Designing a minibinder against a Pseudoclavibacter peroxiredoxin

The target is peroxiredoxin (alkyl hydroperoxide reductase subunit C) from Pseudoclavibacter.

Target sequence: MSEFAPPLESISLVDHRGGMRVVAGPAASARLLVFVPGAFTPVCADEVRELVELVDSARNTGRSSALAPGFEVFVVATDSAATLRAWLHDLGADGVLTGCSDFWPHGRAARAYGAFDEGSGAATRRTFLLRADGSYRLVASAHPGEARVRADHAAALHLLAEGL

Starting binder sequence: SIEAKRLAEIKEMKKIAKELLENYLDELEEYDQEYLQYMLYLFDKYEKGGKYSFETLKSKFINHIKAILQ

Co-folded model of the target and the binder:
């Protein structure tokens, strides 16, 4: 039911493997953008483990829908790319999720999406669904210290698997 | 005080970052050098007015150091 907002100005972040990922604006694929306050924290780790399960499930469904294009899932934090690489490796998420470092300029992607907490200097728990053209919609959020609702992420990933 | 302890920890982390940049530069990738330099800038900002939370700055620095030592 929610409307997609027009694309933000393009932003690319260094990913956990040393590549570049478009986290705002047009790109080749639709994306799920999952902002987290920090790597190596209990709630964020629980959410990443849950995301891996949900993404694997959604991609299996997408393969059953042969016309659906691929999608990417980005975990975005103001931690360094090296930190995100170590973190996602520890969680067995390295081959499923892409970590994107919003470290420099500090929080630029989080700020653009309204997902940055100036007091702490960390991203807030907000999840955005992005079309390939970069139009976007908030699909999940949570208060500090609380995990986002599994069903919200599952619904967003279902849309991506169907060819958003 | 809690803030005095936090400032002392900031000073120790700055020391570690400077030592890495001064004594182990050739062992750091360019990204790690830039990261350490920016953390020094953020630590300076904390000391001058504390813009970001101590816990965030500490965890980001410590986690990065752990990651590059692996």
């Amino acid at each position: 039911m929610s409307e997609f907002a027009p694309p933000l100005e393009s932003i690319s972040l260094v990913d956990h493997r040393g590549g570049m990922r478009v986290v705002a604006g047009p790109a080749a694929s639709a994306r799920l953008l999952v902002f987290v306050p920090g790597a190596f924290t209990p709630v964020c780790a629980d959410e990443v483990r849950e995301l891996v399960e949900l993404v694997d499930s959604a991609r299996n469904t997408g393969r059953s829908s042969a016309l659906a294009p691929g999608f990417e899932v980005f975990v975005v934090a103001t931690d360094s790319a090296a930190t995100l690489r170590a973190w996602l490796h520890d969680l067995g998420a390295d081959g499923v999720l892409t970590g994107c470092s919003d470290f420099w300029p500090h929080g630029r992607a989080a700020r653009a999406y309204g997902a940055f907490d100036e007091g702490s200097g960390a991203a807030t728990r907000r999840t955005f669904l992005l079309r390939a053209d970069g139009s976007y919609r908030l699909v999940a959020s949570a208060h500090p210290g609380e995990a986002r609702v599994r069903a919200d992420h599952a619904a967003a990933l279902h849309l991506l698997a169907e060819g958003l | 005080s809690i803030e005095a302890k936090r400032l002392a920890e900031i000073k120790e982390m700055k020391k570690i970052a400077k030592e890495l940049l001064e004594n182990y530069l050739d062992e750091l990738e360019e990204y790690d050098q830039e990261y350490l330099q920016y953390m020094l800038y953020l630590f300076d900002k904390y000391e001058k007015g504390g813009k970001y939370s101590f816990e965030t700055l500490k965890s980001k620095f410590i986690n990065h150091i752990k990651a590059i030592l692996q």

All structures and effects on binding described here are computed predictions, not measurements.

1. The pair K51R and N63D is predicted to be strongly unfavorable for binding. In the starting design, our first reference, the binder's loop residue K51 only grazes target E118 and G119, while N63 on helix 3 rests against target F40. The variant has no reliable bound position. A negative charge beside an aromatic ring could be costly, but this variant alone cannot separate the two substitutions.

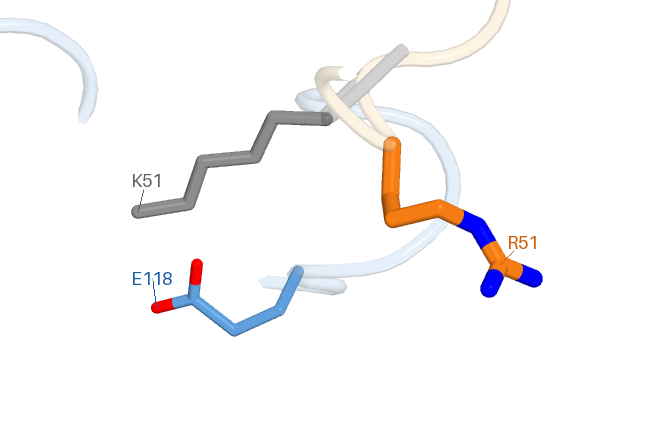
K51R near target E118, overlaid on the earlier design's pose, with the old side chain in gray, the new one in orange and target residues in blue. Each close-up shows one of several predicted models, with close polar atoms joined by dashes; a bond that most other predictions lack is treated as absent in the text.

2. Here's the takeaway for K60F: predicted binding deteriorates sharply. K60, on the binder's helix 3, lies against target T78, hydrogen bonds to it and forms a salt bridge with target D79. Phenylalanine offers neither a charge nor a hydrogen bond donor, which probably explains why the model can no longer place the binder with confidence.

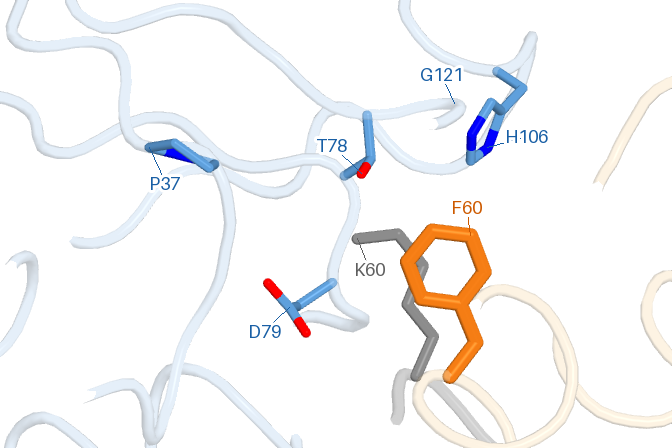
K60F with target P37, T78, D79, H106 and G121.

3. With A67G in place, predicted binding falls steeply. The methyl group of A67, near the end of the binder's helix 3, sits against target A82. Glycine removes that small hydrophobic contact and tends to loosen helices. Either effect could account for the lack of a dependable docking position.

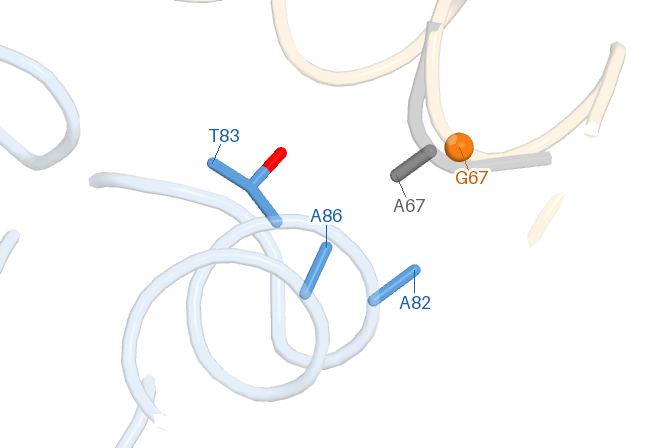
A67G overlaid on the earlier pose, with target A82, T83 and A86.

4. Our model estimates that K51R on its own boosts binding. Where lysine only brushed the target, arginine forms a salt bridge with target E118, apparently enough to outweigh its closeness to the positive target R111. This also points to N63D as the likely problem in the first variant. K51R joins the reference.

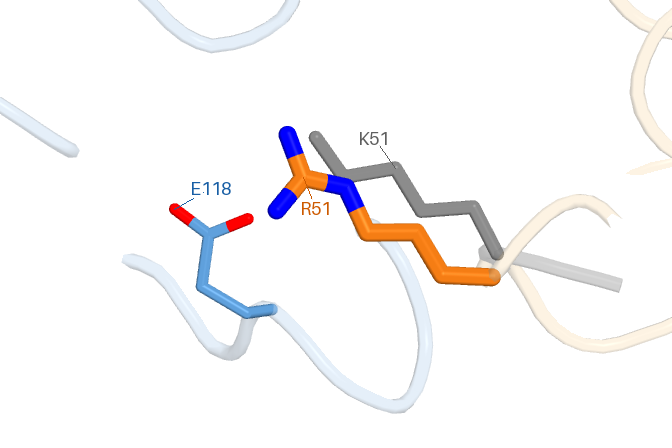
K51R with target E118.

5. After Y38E, the binder is expected to show a large loss in affinity relative to the reference. Y38, on helix 2, nestles against target F103, W104 and H106. Glutamate replaces a broad ring with a charged group, a plausible mismatch for this aromatic patch, and no convincing complex emerges.

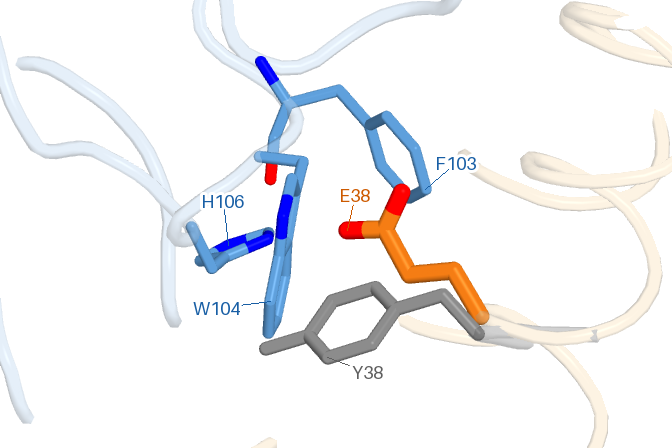
Y38E overlaid on the earlier pose, with target F103, W104 and H106.

6. Combining R51A and K60E is predicted to be very unfavorable for binding. In the reference, binder R51 pairs with target E118, and K60 pairs with target D79 while hydrogen bonding to T78 and the backbone of P37. The variant gives up both positive charges and would put an acid beside D79. Its placement becomes uncertain, though we cannot divide the blame between the substitutions.

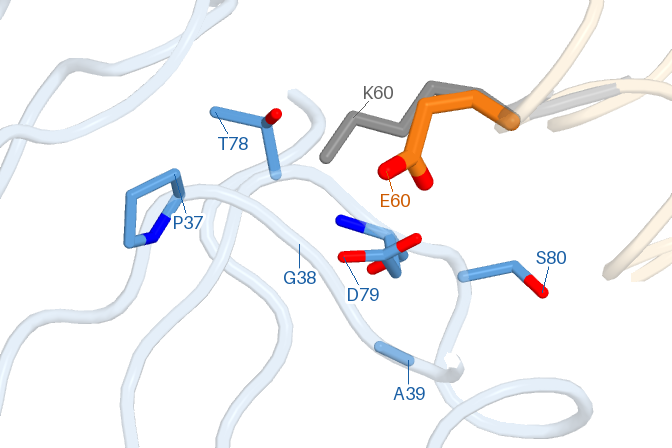
K60E overlaid on the earlier pose, with target P37, G38, A39, T78, D79 and S80.

7. For Y31N, the takeaway is that predicted binding improves. Y31, on the binder's helix 2, lies against target V14, S80, A81 and F103 and hydrogen bonds to S101. The smaller asparagine makes only glancing contact, so the local changes do not explain the gain. Binder Y38 does acquire a hydrogen bond to target H106, hinting that the helix settles differently without the bulky ring. Y31N is carried forward.

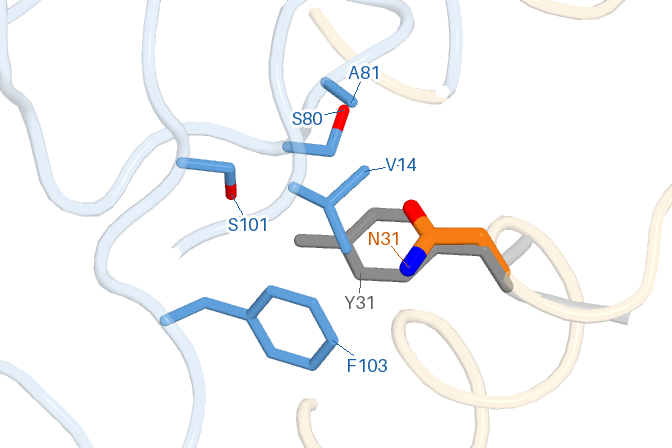
Y31N with target V14, S80, A81, S101 and F103.

8. With A67L in place, modelled binding falls. Leucine keeps the contact with target A82 and extends to A86. Elsewhere, binder M39 and Y41 gain contacts with target F103 and W104, but Y38 loses hold of target H106 and K60 fits less closely against target D79. The larger side chain seems to nudge the binder away from a better fit.

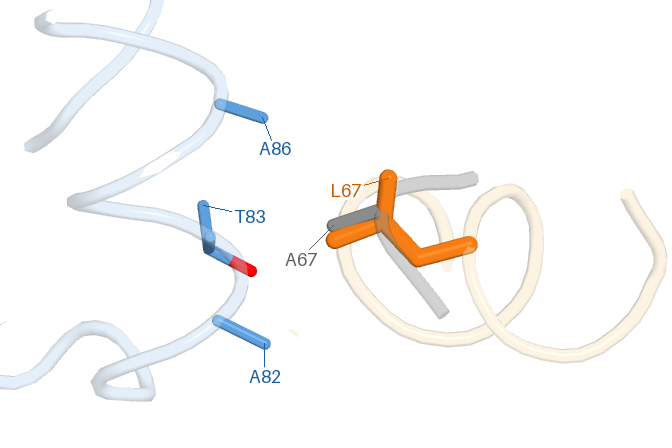
A67L with target A82, T83 and A86.

9. Our model estimates that Y38E, now on the reference carrying N31, diminishes binding. This time the complex holds together: glutamate stays against target F103 and W104 and hydrogen bonds to W104, while binder M39 and L42 gain contact with F103. However, the tyrosine's contact and hydrogen bond with target H106 are gone. In both backgrounds, the ring appears to suit this patch better.

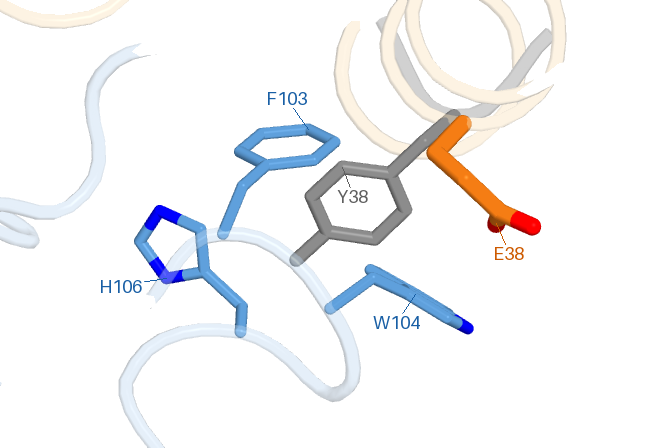
Y38E with target F103, W104 and H106.

10. After K48E and T56V together, the binder is expected to gain affinity over the reference. Position 48, on helix 2, has no lasting target contact as either residue. On helix 3, the similarly sized valine trades threonine's hydrogen bond to the backbone of target S120 for a nonpolar contact with that residue. Binder Y38 also loses its hydrogen bond to target H106. A snugger fit or the altered overall charge might help, but neither substitution is tested alone. Both enter the reference.

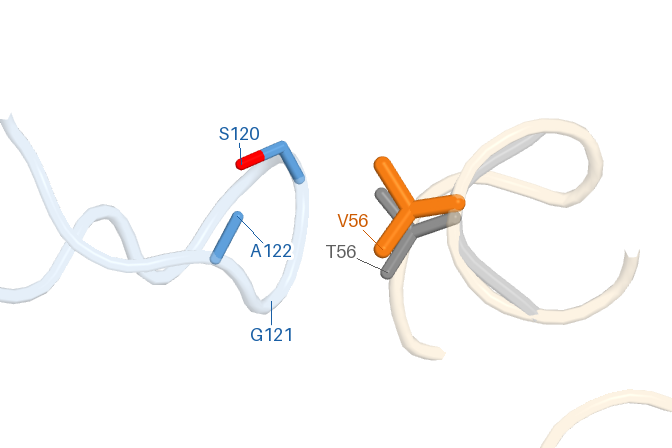
T56V with target S120, G121 and A122.

11. H64F is predicted to be strongly unfavorable for binding. H64, on the binder's helix 3, touches target S80 and hydrogen bonds to it. Phenylalanine preserves the contact and a backbone hydrogen bond with target T83, but its ring cannot make the bond to S80. Binder Y35 also loses contact with target D79. The site seems to need histidine's polar ring atoms.

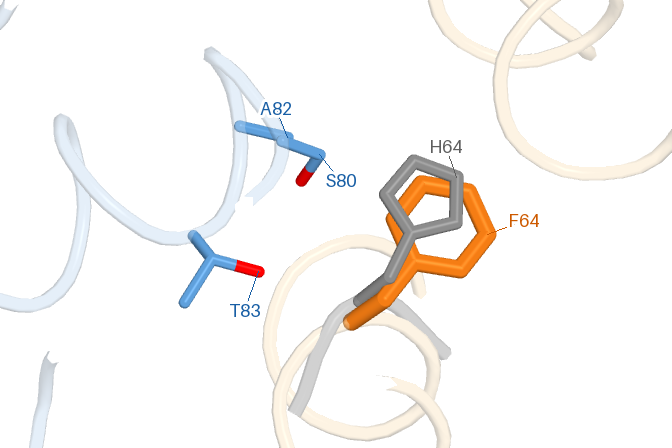
H64F with target S80, A82 and T83.

12. The takeaway for Y35M is that predicted binding deteriorates badly. Y35, on the binder's helix 2, spans target D79, S80 and F103, linking the polar loop to the aromatic patch. Flexible methionine probably cannot stand in for that flat, rigid ring, and the model finds no trustworthy binding arrangement.

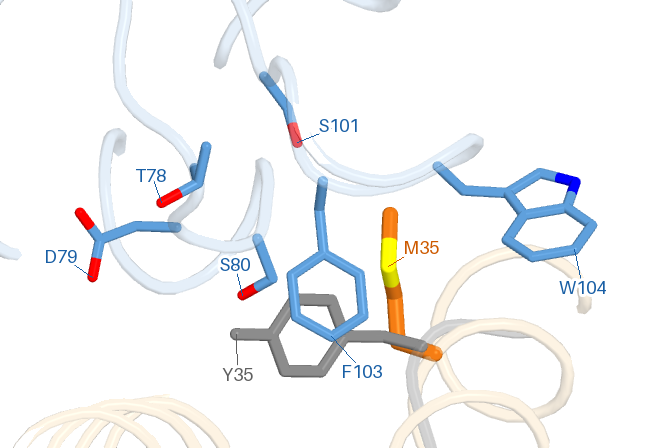
Y35M with target T78, D79, S80, S101, F103 and W104.

13. With A67H in place, predicted binding drops sharply. A bulky polar ring replaces the methyl group facing target A82, and the binder's position becomes unreliable. Since glycine and leucine also fare worse, alanine may be just the size this spot accommodates.

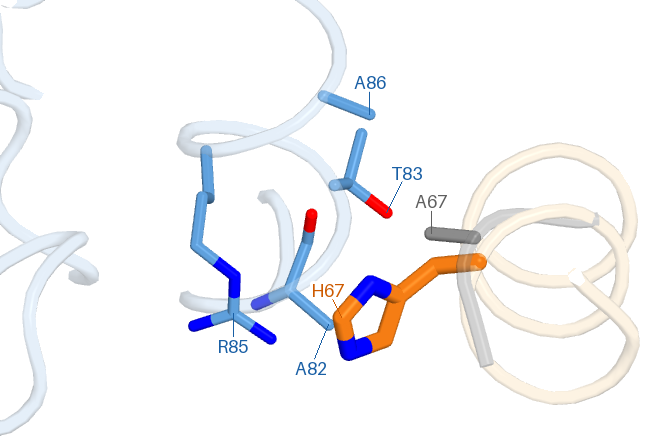
A67H overlaid on the earlier pose, with target A82, T83, R85 and A86.

14. Our model estimates that E19D leaves binding about the same. Neither residue at this helix 1 position engages the target consistently, and the charge is conserved, so little change is a reasonable result. The reference keeps E19.

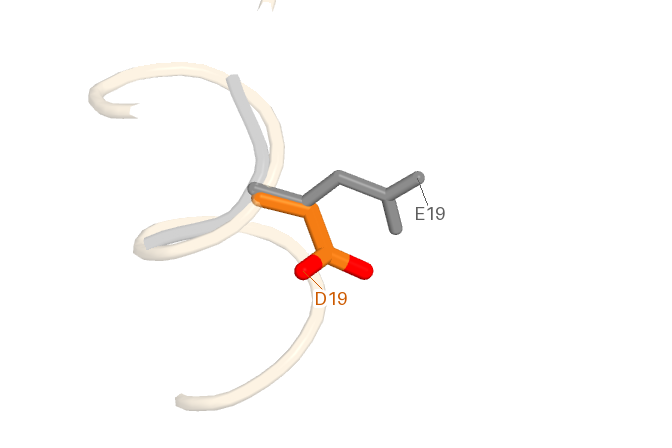
E19D, with no target residue close enough to draw.

15. After E34M and H64F, the binder is expected to show a large loss in affinity against the reference. On helix 2, E34 has no stable target contact, and methionine only skims target F103 and W104. F64 now reaches target A82, but the hydrogen bond to target S80 is again missing, as is the contact between binder Y35 and target D79. H64F does similar damage alone, so it is the likely cause, and E34M does not rescue it.

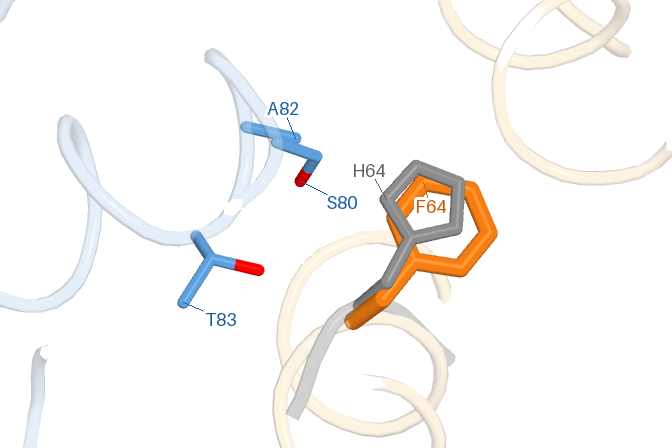
H64F with target S80, A82 and T83.

16. The pair K15D and K45E is predicted to be highly unfavorable for binding. Neither lysine, on binder helices 1 and 2 respectively, keeps in contact with the target, yet the variant has no credible docked position. The contacts do not explain this. Two charge reversals might disturb the binder's fold or its attraction to the target, and their separate effects are unknown.

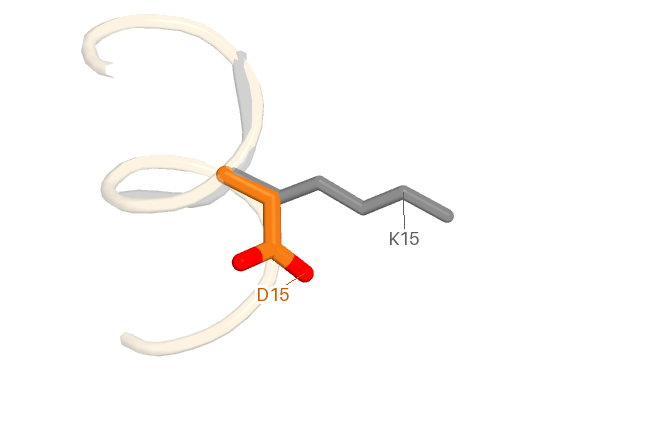
K15D overlaid on the earlier pose, with no target residue close enough to draw.

The best design overall is variant 10, which carries Y31N, K48E, K51R and T56V. It has a confidently modelled interface and is predicted to bind far better than the start.

Final binder sequence: SIEAKRLAEIKEMKKIAKELLENYLDELEENDQEYLQYMLYLFDKYEEGGRYSFEVLKSKFINHIKAILQ

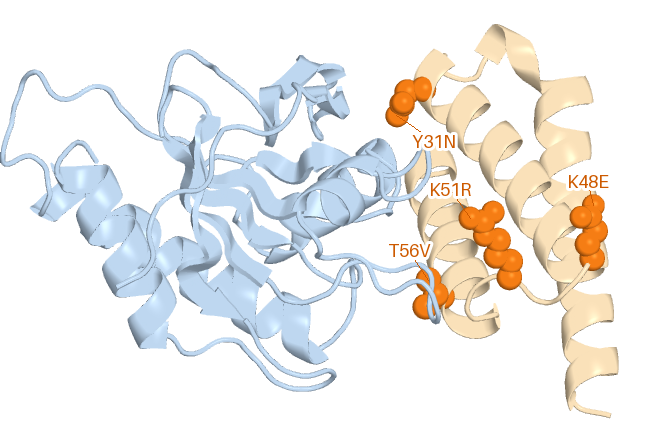
The final complex, with the target in pale blue, the binder in pale orange and side chains that differ from the start as orange spheres.

So what does this target want? On binder helix 2, the predictions favor tyrosines at 35 and 38, covering the target surface from D79 and S80 to F103 and W104. M39, Y41 and L42 add hydrophobic contacts around target F103, W104 and H106, though they are not varied here. At position 31, asparagine is preferred to tyrosine.

In the binder's loop, the predictions favor arginine at 51, although its salt bridge to target E118 does not persist in the final model. The untested Y52 lies against target H106, F116 and neighboring loop residues and hydrogen bonds to R111, while S53, also untested, makes backbone hydrogen bonds with target G119 and S120.

On binder helix 3, the predictions favor lysine at 60 for target T78 and D79, histidine at 64 for target S80, alanine at 67 for target A82, and probably neutral asparagine at 63 for target F40. Valine at 56 is supported only in combination with glutamate at 48. The predictions argue against acids facing the target's aromatic residues, phenylalanine in place of the polar anchors at 60 and 64, methionine at 35, shrinking or enlarging residue 67, and reversing the charges at 15 and 45 together.